The target is a GTP-binding protein from a Thorarchaeota archaeon.

Target sequence: MDYLAAELYKTIIVGAPSVGKSSLVRRYQTNEFREDHTATVAADLSAIVFNFPEGKVVLTIVDVGGQETFAGLRNRFYEGAHHLIMVYDMTNKETFKRITPLYEALTEKICIQRDKFLSGSLVANKADLKNEAVISEQEGHSLANLLQLEYFETSARTGYNVSEMFLHAAAESRRVRHAAKV

Starting minibinder: MIFEATKNGVTARLDLEKFLDGDPDPLEILEHVEDPDAAIPEIMKIFFEEAEKYLEEEEEEEQ

Modelled complex:
């Protein structure tokens, strides 16, 4: 009986309720976009498969949902996370202002049994509405640099940069893990 | 504790304690089909549900 080993990495995706977190995951998995706000309620945990030349990687996506309190049994699913995806809506300044407090709260909880943050991304979603943006690309880059996150502009509506963002989460998690082994 | 599930000819095993601790090697896949990638997310959904039940039972025993 031959088992194939697959690496599994935990990723937390977080942001204010209106930023399109679930739409990003749905776009990647189904290559579809729907303007259907009811489809996101049950998507707390999901998985994405990547095939690298070195092997298969499963990326577990832990969606904080609308609660953002990190309470209950779900805390065990956040522990030991390998990557953090912080999402804001480039057309909504309130969602951008939420990033730093959320980052600080999450990194404290992620590091409860570890003192290190492994890797992360800052995602300016709704790039299809860039002409209506109230957060400039430079402001996004500046925050990403301050928090040591990789910056992406994405659109779940068009699919722009969605695959690249999730691929980065998988690849960076794997890179950090294997660099630490040396 | 090891969870095991099969979907569309793909069998996977999850070491629950490794998964909960963030160990990147909790998952083994036994495949005999050409394209296992579609089954894996569905198997993981089963494991997530089982893990939630296990954690709920563990809390009840501690009380």
């Amino acid at each position: 009986m031959d088992y194939l080993a697959a690496e599994l990495y935990k990723t937390i995706i977080v942001g204010a309720p209106s930023v399109g977190k679930s739409s990003l995951v749905r776009r990647y998995q189904t290559n579809e976009f729907r303007e259907d706000h009811t489809a996101t309620v049950a998507a707390d945990l999901s998985a994405i498969v990547f095939n690298f030349p070195e092997g298969k990687v499963v990326l577990t996506i832990v969606d904080v949902g609308g609660q953002e309190t990190f309470a209950g049994l779900r805390n065990r699913f956040y522990e030991g996370a390998h990557h953090l995806i912080m999402v804001y809506d480039m057309t909504n300044k309130e969602t951008f202002k939420r990033i730093t407090p959320l980052y600080e709260a999450l990194t404290e909880k992620i590091c409860i049994q570890r003192d290190k943050f492994l890797s992360g991304s800052l995602v300016a979603n709704k790039a299809d509405l860039k002409n209506e943006a109230v957060i400039s690309e430079q402001e996004g880059h500046s925050l990403a640099n301050l928090l040591q996150l990789e910056y992406f502009e994405t659109s779940a509506r068009t699919g722009y940069n969605v695959s690249e963002m999730f691929l980065h989460a998988a690849a960076e998690s794997r890179r950090v893990r294997h660099a630490a082994k040396v | 504790m090891i969870f095991e599930a099969t979907k569309n000819g793909v069998t996977a095993r999850l070491d629950l304690e490794k998964f909960l601790d963030g160990d990147p090697d909790p998952l083994e896949i036994l495949e005999h089909v050409e394209d296992p990638d579609a089954a894996i997310p569905e198997i993981m959904k089963i494991f997530f549900e089982e893990a939630e039940k296990y954690l709920e039972e563990e809390e009840e025993e501690e009380q």

All structures and binding outcomes here are computational predictions, and none has been tested by experiment.

The first mutant carried threonine in place of Gly22, leucine in place of Pro26 and isoleucine in place of Glu52. The predicted effect was strongly negative, with no reliable bound arrangement. In the starting binder, Gly22 made a backbone hydrogen bond to the target's His82, Pro26 rested on its Leu8, and Glu52 formed a salt bridge with its Arg74 while touching Phe77. Isoleucine cannot supply that charge, and replacing a loop's glycine and proline can reshape it, so any of the mutations could have been responsible. The starting design remained the incumbent.

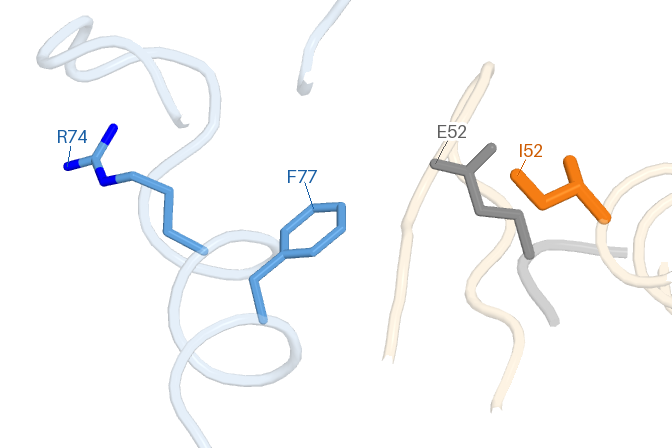
Isoleucine in place of Glu52 near the target's Arg74 and Phe77, with the old side chain gray, the new one orange and target residues blue. These views use one predicted model apiece and draw its polar contacts as dashes; the text follows the consensus of the predictions, so the two can differ.

Next came leucine in place of Ile29, tyrosine in place of Leu30 and tyrosine in place of Asp37. This mutant scored below the incumbent. On the binder's third strand, Leu29 kept the backbone hydrogen bond to the target's Leu4 but lost its Ala6, and Tyr30 held the target's Tyr3 but not Met1. In the second helix, Tyr37 lay against the target's Leu4, Ala6, Val49 and Lys56, giving up aspartate's hydrogen bond to Asn51 and salt bridge with Lys56. The extra packing may have been a poor trade for those polar bonds.

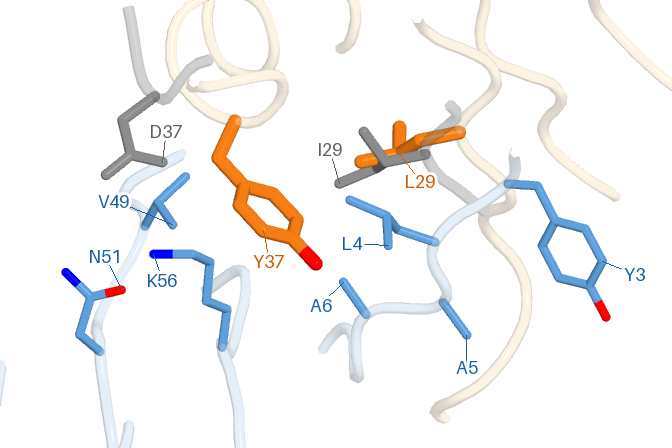
Tyrosine in place of Asp37 and leucine in place of Ile29, with the target's Leu4, Ala6, Val49, Asn51 and Lys56.

Glutamate in place of Arg13, arginine in place of Leu27 and alanine in place of Glu56 were together expected to hurt badly, and the model could not place the binder with confidence. Arg13 had hydrogen-bonded to the target's Tyr3, Glu56 had touched its Leu73, and Leu27 had sat against its Leu8 and Val58. Putting a charge on that last, greasy patch was a plausible cause, though it was not tested alone.

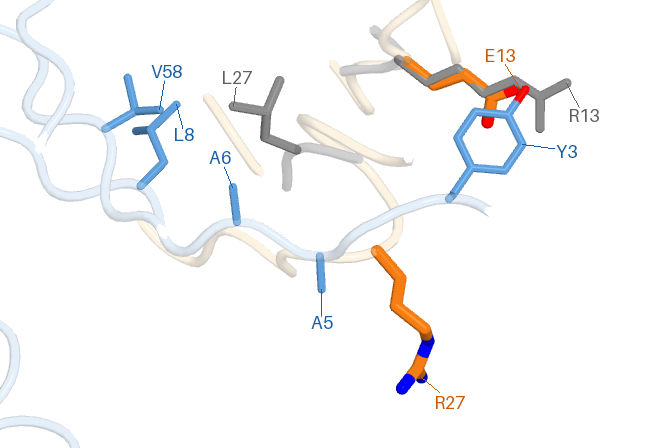
Arginine in place of Leu27 and glutamate in place of Arg13, laid onto the incumbent's pose near the target's Tyr3, Leu8 and Val58.

With asparagine in place of Leu55 as the only mutation, the predicted effect was negative. From the binder's second helix, leucine had reached the target's Leu73, Arg76 and Phe77, whereas asparagine met only Gly72 and Leu73. The binder's Leu20 also slipped off Phe77. A small polar side chain probably left this aromatic ring less well covered.

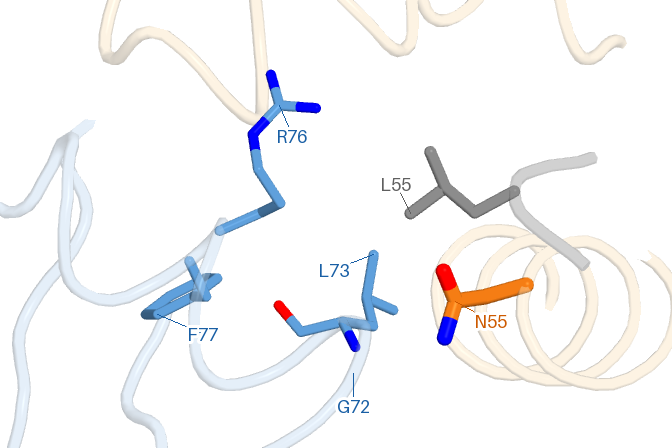
Asparagine in place of Leu55, with the target's Gly72, Leu73, Arg76 and Phe77.

Valine in place of Pro41 scored above the incumbent and was carried forward. Proline, early in the second helix, had contacted the target's Ala47 and Val49, while valine met its Phe33 instead. Nearby, the binder's Ile29 and His32 picked up the target's Leu4 and Pro36 reached its Lys56, although Glu28, Leu30 and Glu31 lost contacts with the target's N-terminal stretch. The gain may have come from the new hydrophobic partner, or from restoring the backbone NH that proline lacks inside a helix.

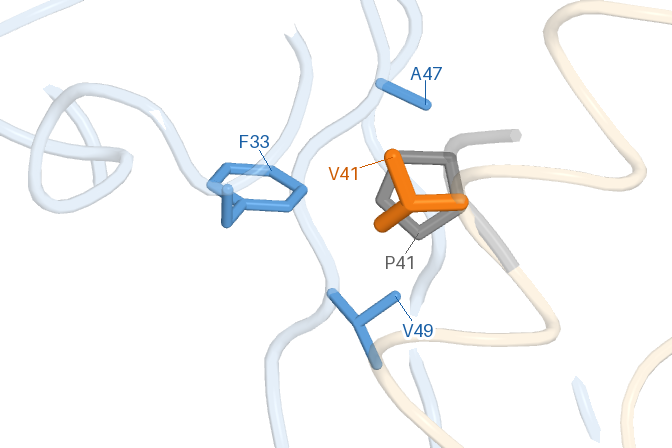
Valine in place of Pro41, with the target's Phe33, Ala47 and Val49.

On that background, alanine in place of Pro26, tyrosine in place of His32 and proline in place of Glu34 were expected to help, and this mutant became the incumbent. All lay in binder loops. Tyr32 kept histidine's contact with the target's Leu4 and added its Tyr3, a natural partner for another aromatic ring. Ala26 only grazed the target's Leu8, and position 34 had no lasting contact before or after. Broader packing by tyrosine or a loop stiffened by Pro34 could explain the gain, but neither was isolated.

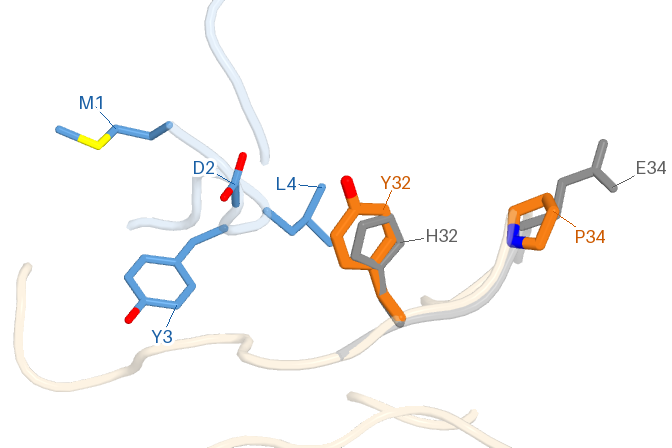
Tyrosine in place of His32 and proline in place of Glu34, with the target's Met1, Asp2, Tyr3 and Leu4.

Valine in place of Lys7 had an essentially neutral predicted effect and was not kept. Neither side chain on the binder's first strand engaged the target consistently, which probably explains the indifference.

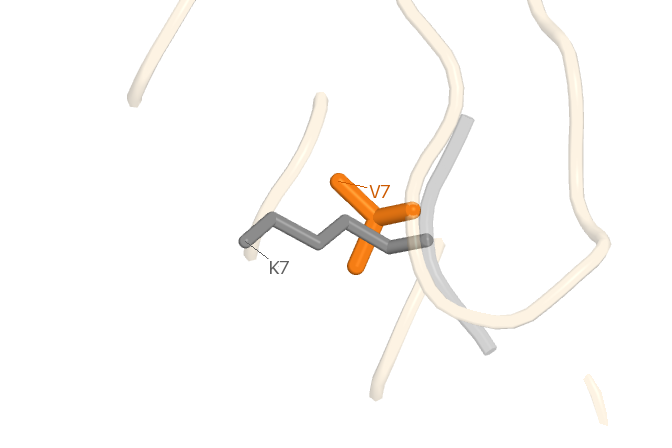
Valine in place of Lys7, with no target residue close enough to draw.

Another mutant combined isoleucine in place of Phe19, lysine in place of Leu20 and phenylalanine in place of Met44. It scored far below the incumbent and yielded no dependable complex. In the binder's first helix, Phe19 had nestled among the target's Leu8, Lys10, Thr60 and Phe77, Leu20 had covered its Arg76 and Phe77, and both backbones had hydrogen-bonded to Lys10. Met44, from the second helix, had lain on the target's Leu8, Ala47 and Val58. Shrinking one side chain, charging another and swapping flexible methionine for a rigid ring likely disrupted the hydrophobic center of the interface.

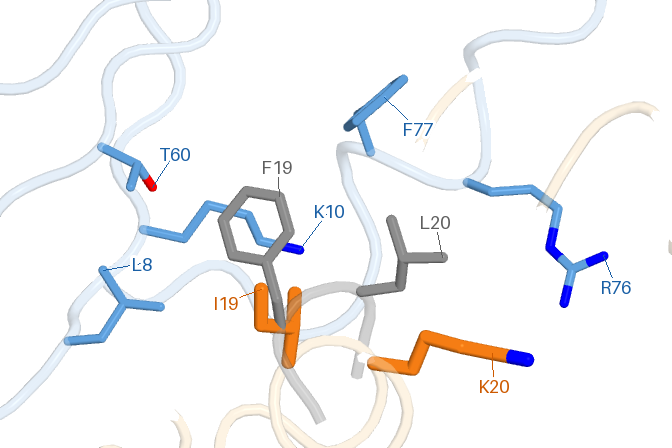
Isoleucine in place of Phe19 and lysine in place of Leu20, with the target's Leu8, Lys10, Thr60, Arg76 and Phe77.

Lysine in place of Glu59 scored about level with the incumbent, which stayed. Glutamate, near the end of the second helix, had leaned on the target's Leu73, and lysine scarcely reached it. Both that contact and the sign of the charge seemed to matter little.

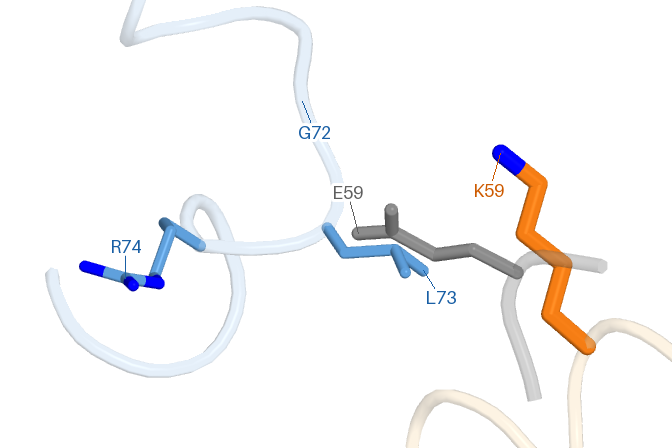
Lysine in place of Glu59, with the target's Gly72, Leu73 and Arg74.

Phenylalanine in place of Leu16, arginine in place of Asp21 and threonine in place of Glu49 were expected neither to help nor to hurt, and were left behind. Binder positions 16 and 49 stayed out of regular contact. Arg21 gave up aspartate's salt bridge with the target's Arg76 and merely brushed its Gly80 and Arg114, while the binder's Leu20 lost the target's Phe77. The salt bridge was apparently dispensable, unless the other mutations made up for it.

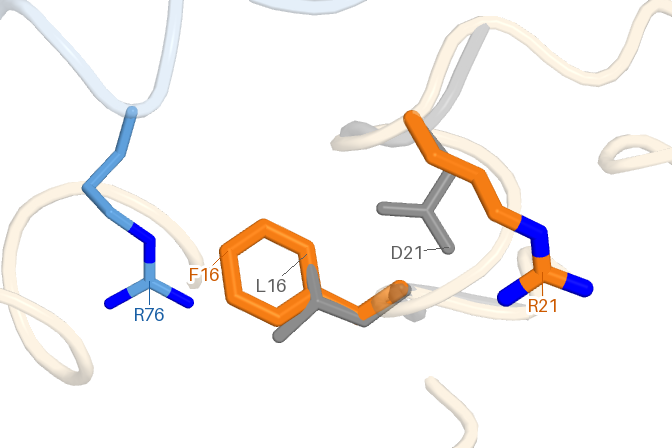
Arginine in place of Asp21 and phenylalanine in place of Leu16, with the target's Arg76.

For aspartate in place of Phe19, tryptophan in place of Leu20 and valine in place of Ile40, the predicted effect was severely negative. No trustworthy binding geometry emerged. Aspartate put a charge where the ring had met the target's Leu8 and Phe77, tryptophan added bulk next door, and valine shortened a side chain that had spanned the target's Val49 and Lys56. Both mutants that altered binder positions 19 and 20 had lost their pose, suggesting that the pair mattered without showing which member mattered more.

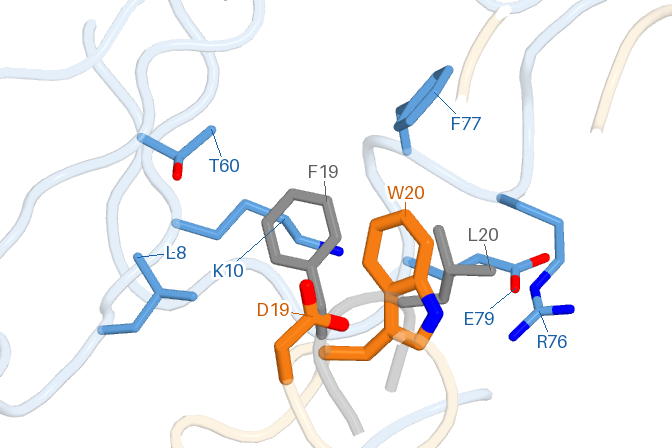
Tryptophan in place of Leu20 and aspartate in place of Phe19, laid onto the incumbent's pose near the target's Leu8, Lys10, Thr60, Arg76 and Phe77.

A mutant with methionine in place of Ala26, glutamate in place of Ile29 and phenylalanine in place of Leu55 scored well below the incumbent, by a wide margin. Met26 did reach the target's Leu8, but the binder's Leu27 lost it. Glu29 gave up both the packing and the backbone hydrogen bond with the target's Leu4. Phe55 touched the target's Gly72, Leu73 and Arg76 but, like asparagine earlier, missed Phe77. The binder's Phe19 and Leu20 also shed contacts, so the damage appeared to be spread across the interface.

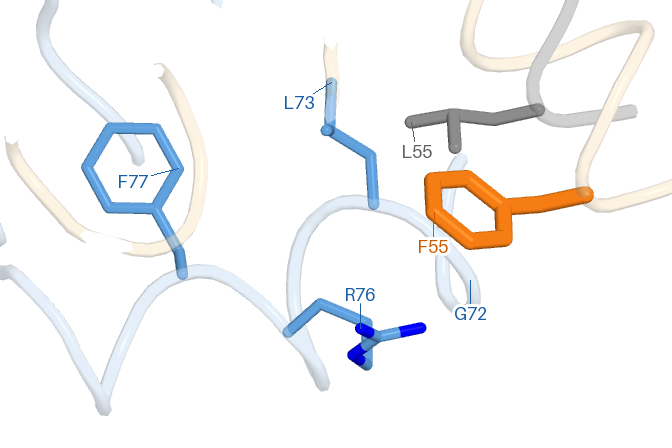
Phenylalanine in place of Leu55, with the target's Gly72, Leu73, Arg76 and Phe77.

Glycine in place of Ala51, on its own, was expected to hurt a great deal. Alanine's methyl group had pressed against the target's Phe77, which glycine hardly reached, and the binder's Leu55 lost the target's Arg76. Glycine also destabilizes helices, so this tiny deletion may have both opened a gap and loosened the second helix.

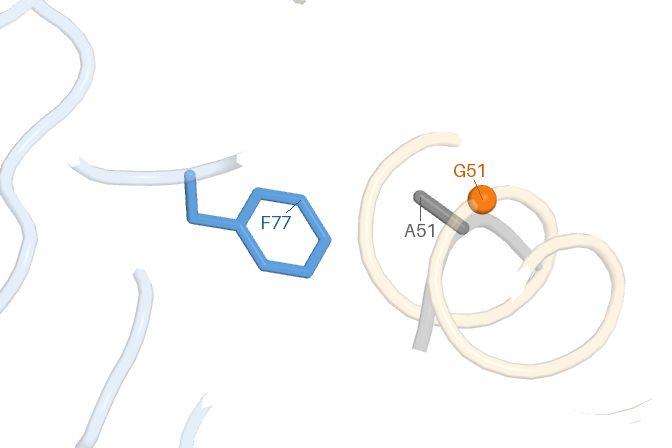
Glycine in place of Ala51, with the target's Phe77.

Lysine in place of Pro24, valine in place of Asp37 and leucine in place of Phe48 had a negative predicted effect. In the loop, Lys24 kept the backbone hydrogen bond to the target's Leu8 and gained a salt bridge with its Glu7, but sat near the like-charged Lys181. The binder's Asp25 lost its salt bridge with the target's Arg177. Val37 retained the target's Val49 without the polar bonds to Asn51 and Lys56, and Leu48 fell short of its Ala47. The new charge pair apparently could not offset these losses.

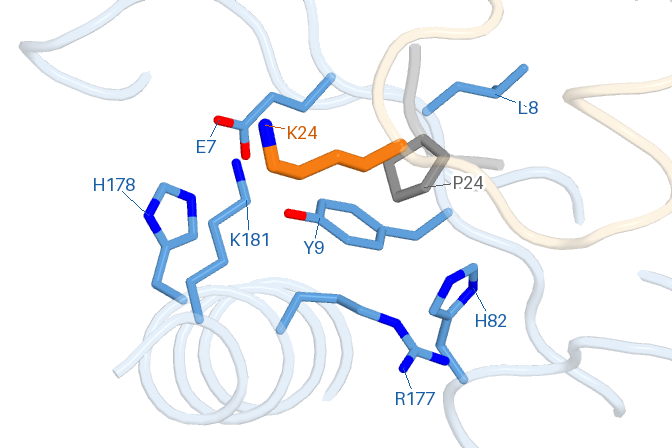
Lysine in place of Pro24, with the target's Glu7, Leu8, Tyr9, Arg177 and Lys181.

With isoleucine in place of Pro24, valine in place of Ile40 and tyrosine in place of Phe48, the mutant scored below the incumbent. Ile24 kept proline's contacts and added the target's Glu7 and His82, yet the bridge from the binder's Asp25 to the target's Arg177 vanished again, hinting that proline held the loop in shape. Val40 lost the target's Lys56. Tyr48 retained only its Leu45, dropping Ser46, Ala47 and Thr60, perhaps because the hydroxyl did not fit.

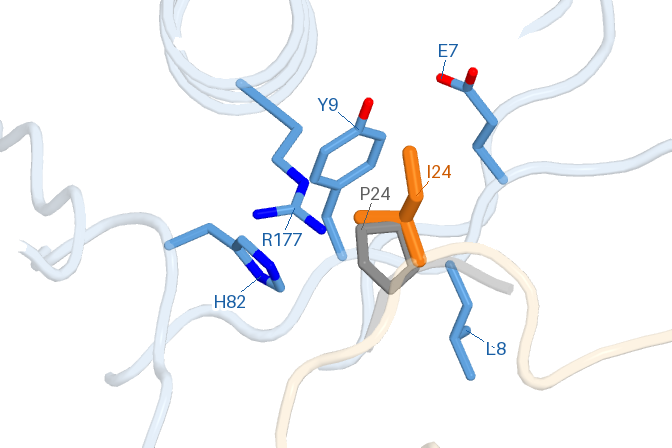
Isoleucine in place of Pro24, with the target's Glu7, Leu8, Tyr9, His82 and Arg177.

The best design overall carried Ala26, Tyr32, Pro34 and Val41. It scored far above the start, with a confidently predicted interface.

Final sequence: MIFEATKNGVTARLDLEKFLDGDPDALEILEYVPDPDAAIVEIMKIFFEEAEKYLEEEEEEEQ

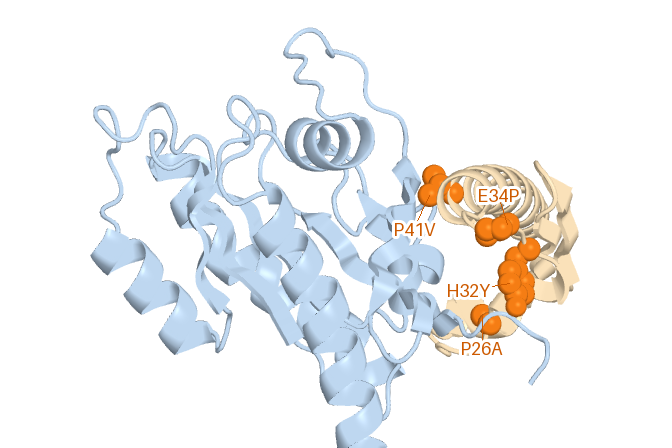
The final complex, with the target pale blue, the binder pale orange and the side chains that differ from the start as orange spheres.

The predictions favored a binder that covers the target's Phe77 and the strand surface around Leu8 with closely fitted hydrophobic side chains. The clearest evidence, from single mutations, supported alanine over glycine at binder position 51, leucine over asparagine at 55 and valine over proline at 41. Combined mutations pointed less directly to keeping Phe19, Leu20, Leu27, Ile40, Met44 and Phe48, with Ile29 and Tyr32 along the target's N-terminal stretch.

Around that core, the models favored Pro24 and Asp25 facing the target's Arg177, Asp37 facing its Asn51 and Lys56, and Glu52 facing its Arg74. Binder positions 7, 16, 21, 49 and 59 tolerated the changes tried. The things to avoid, by these predictions, were charges on hydrophobic patches, glycine against the target's Phe77, and extra bulk that comes at the price of existing hydrogen bonds or salt bridges.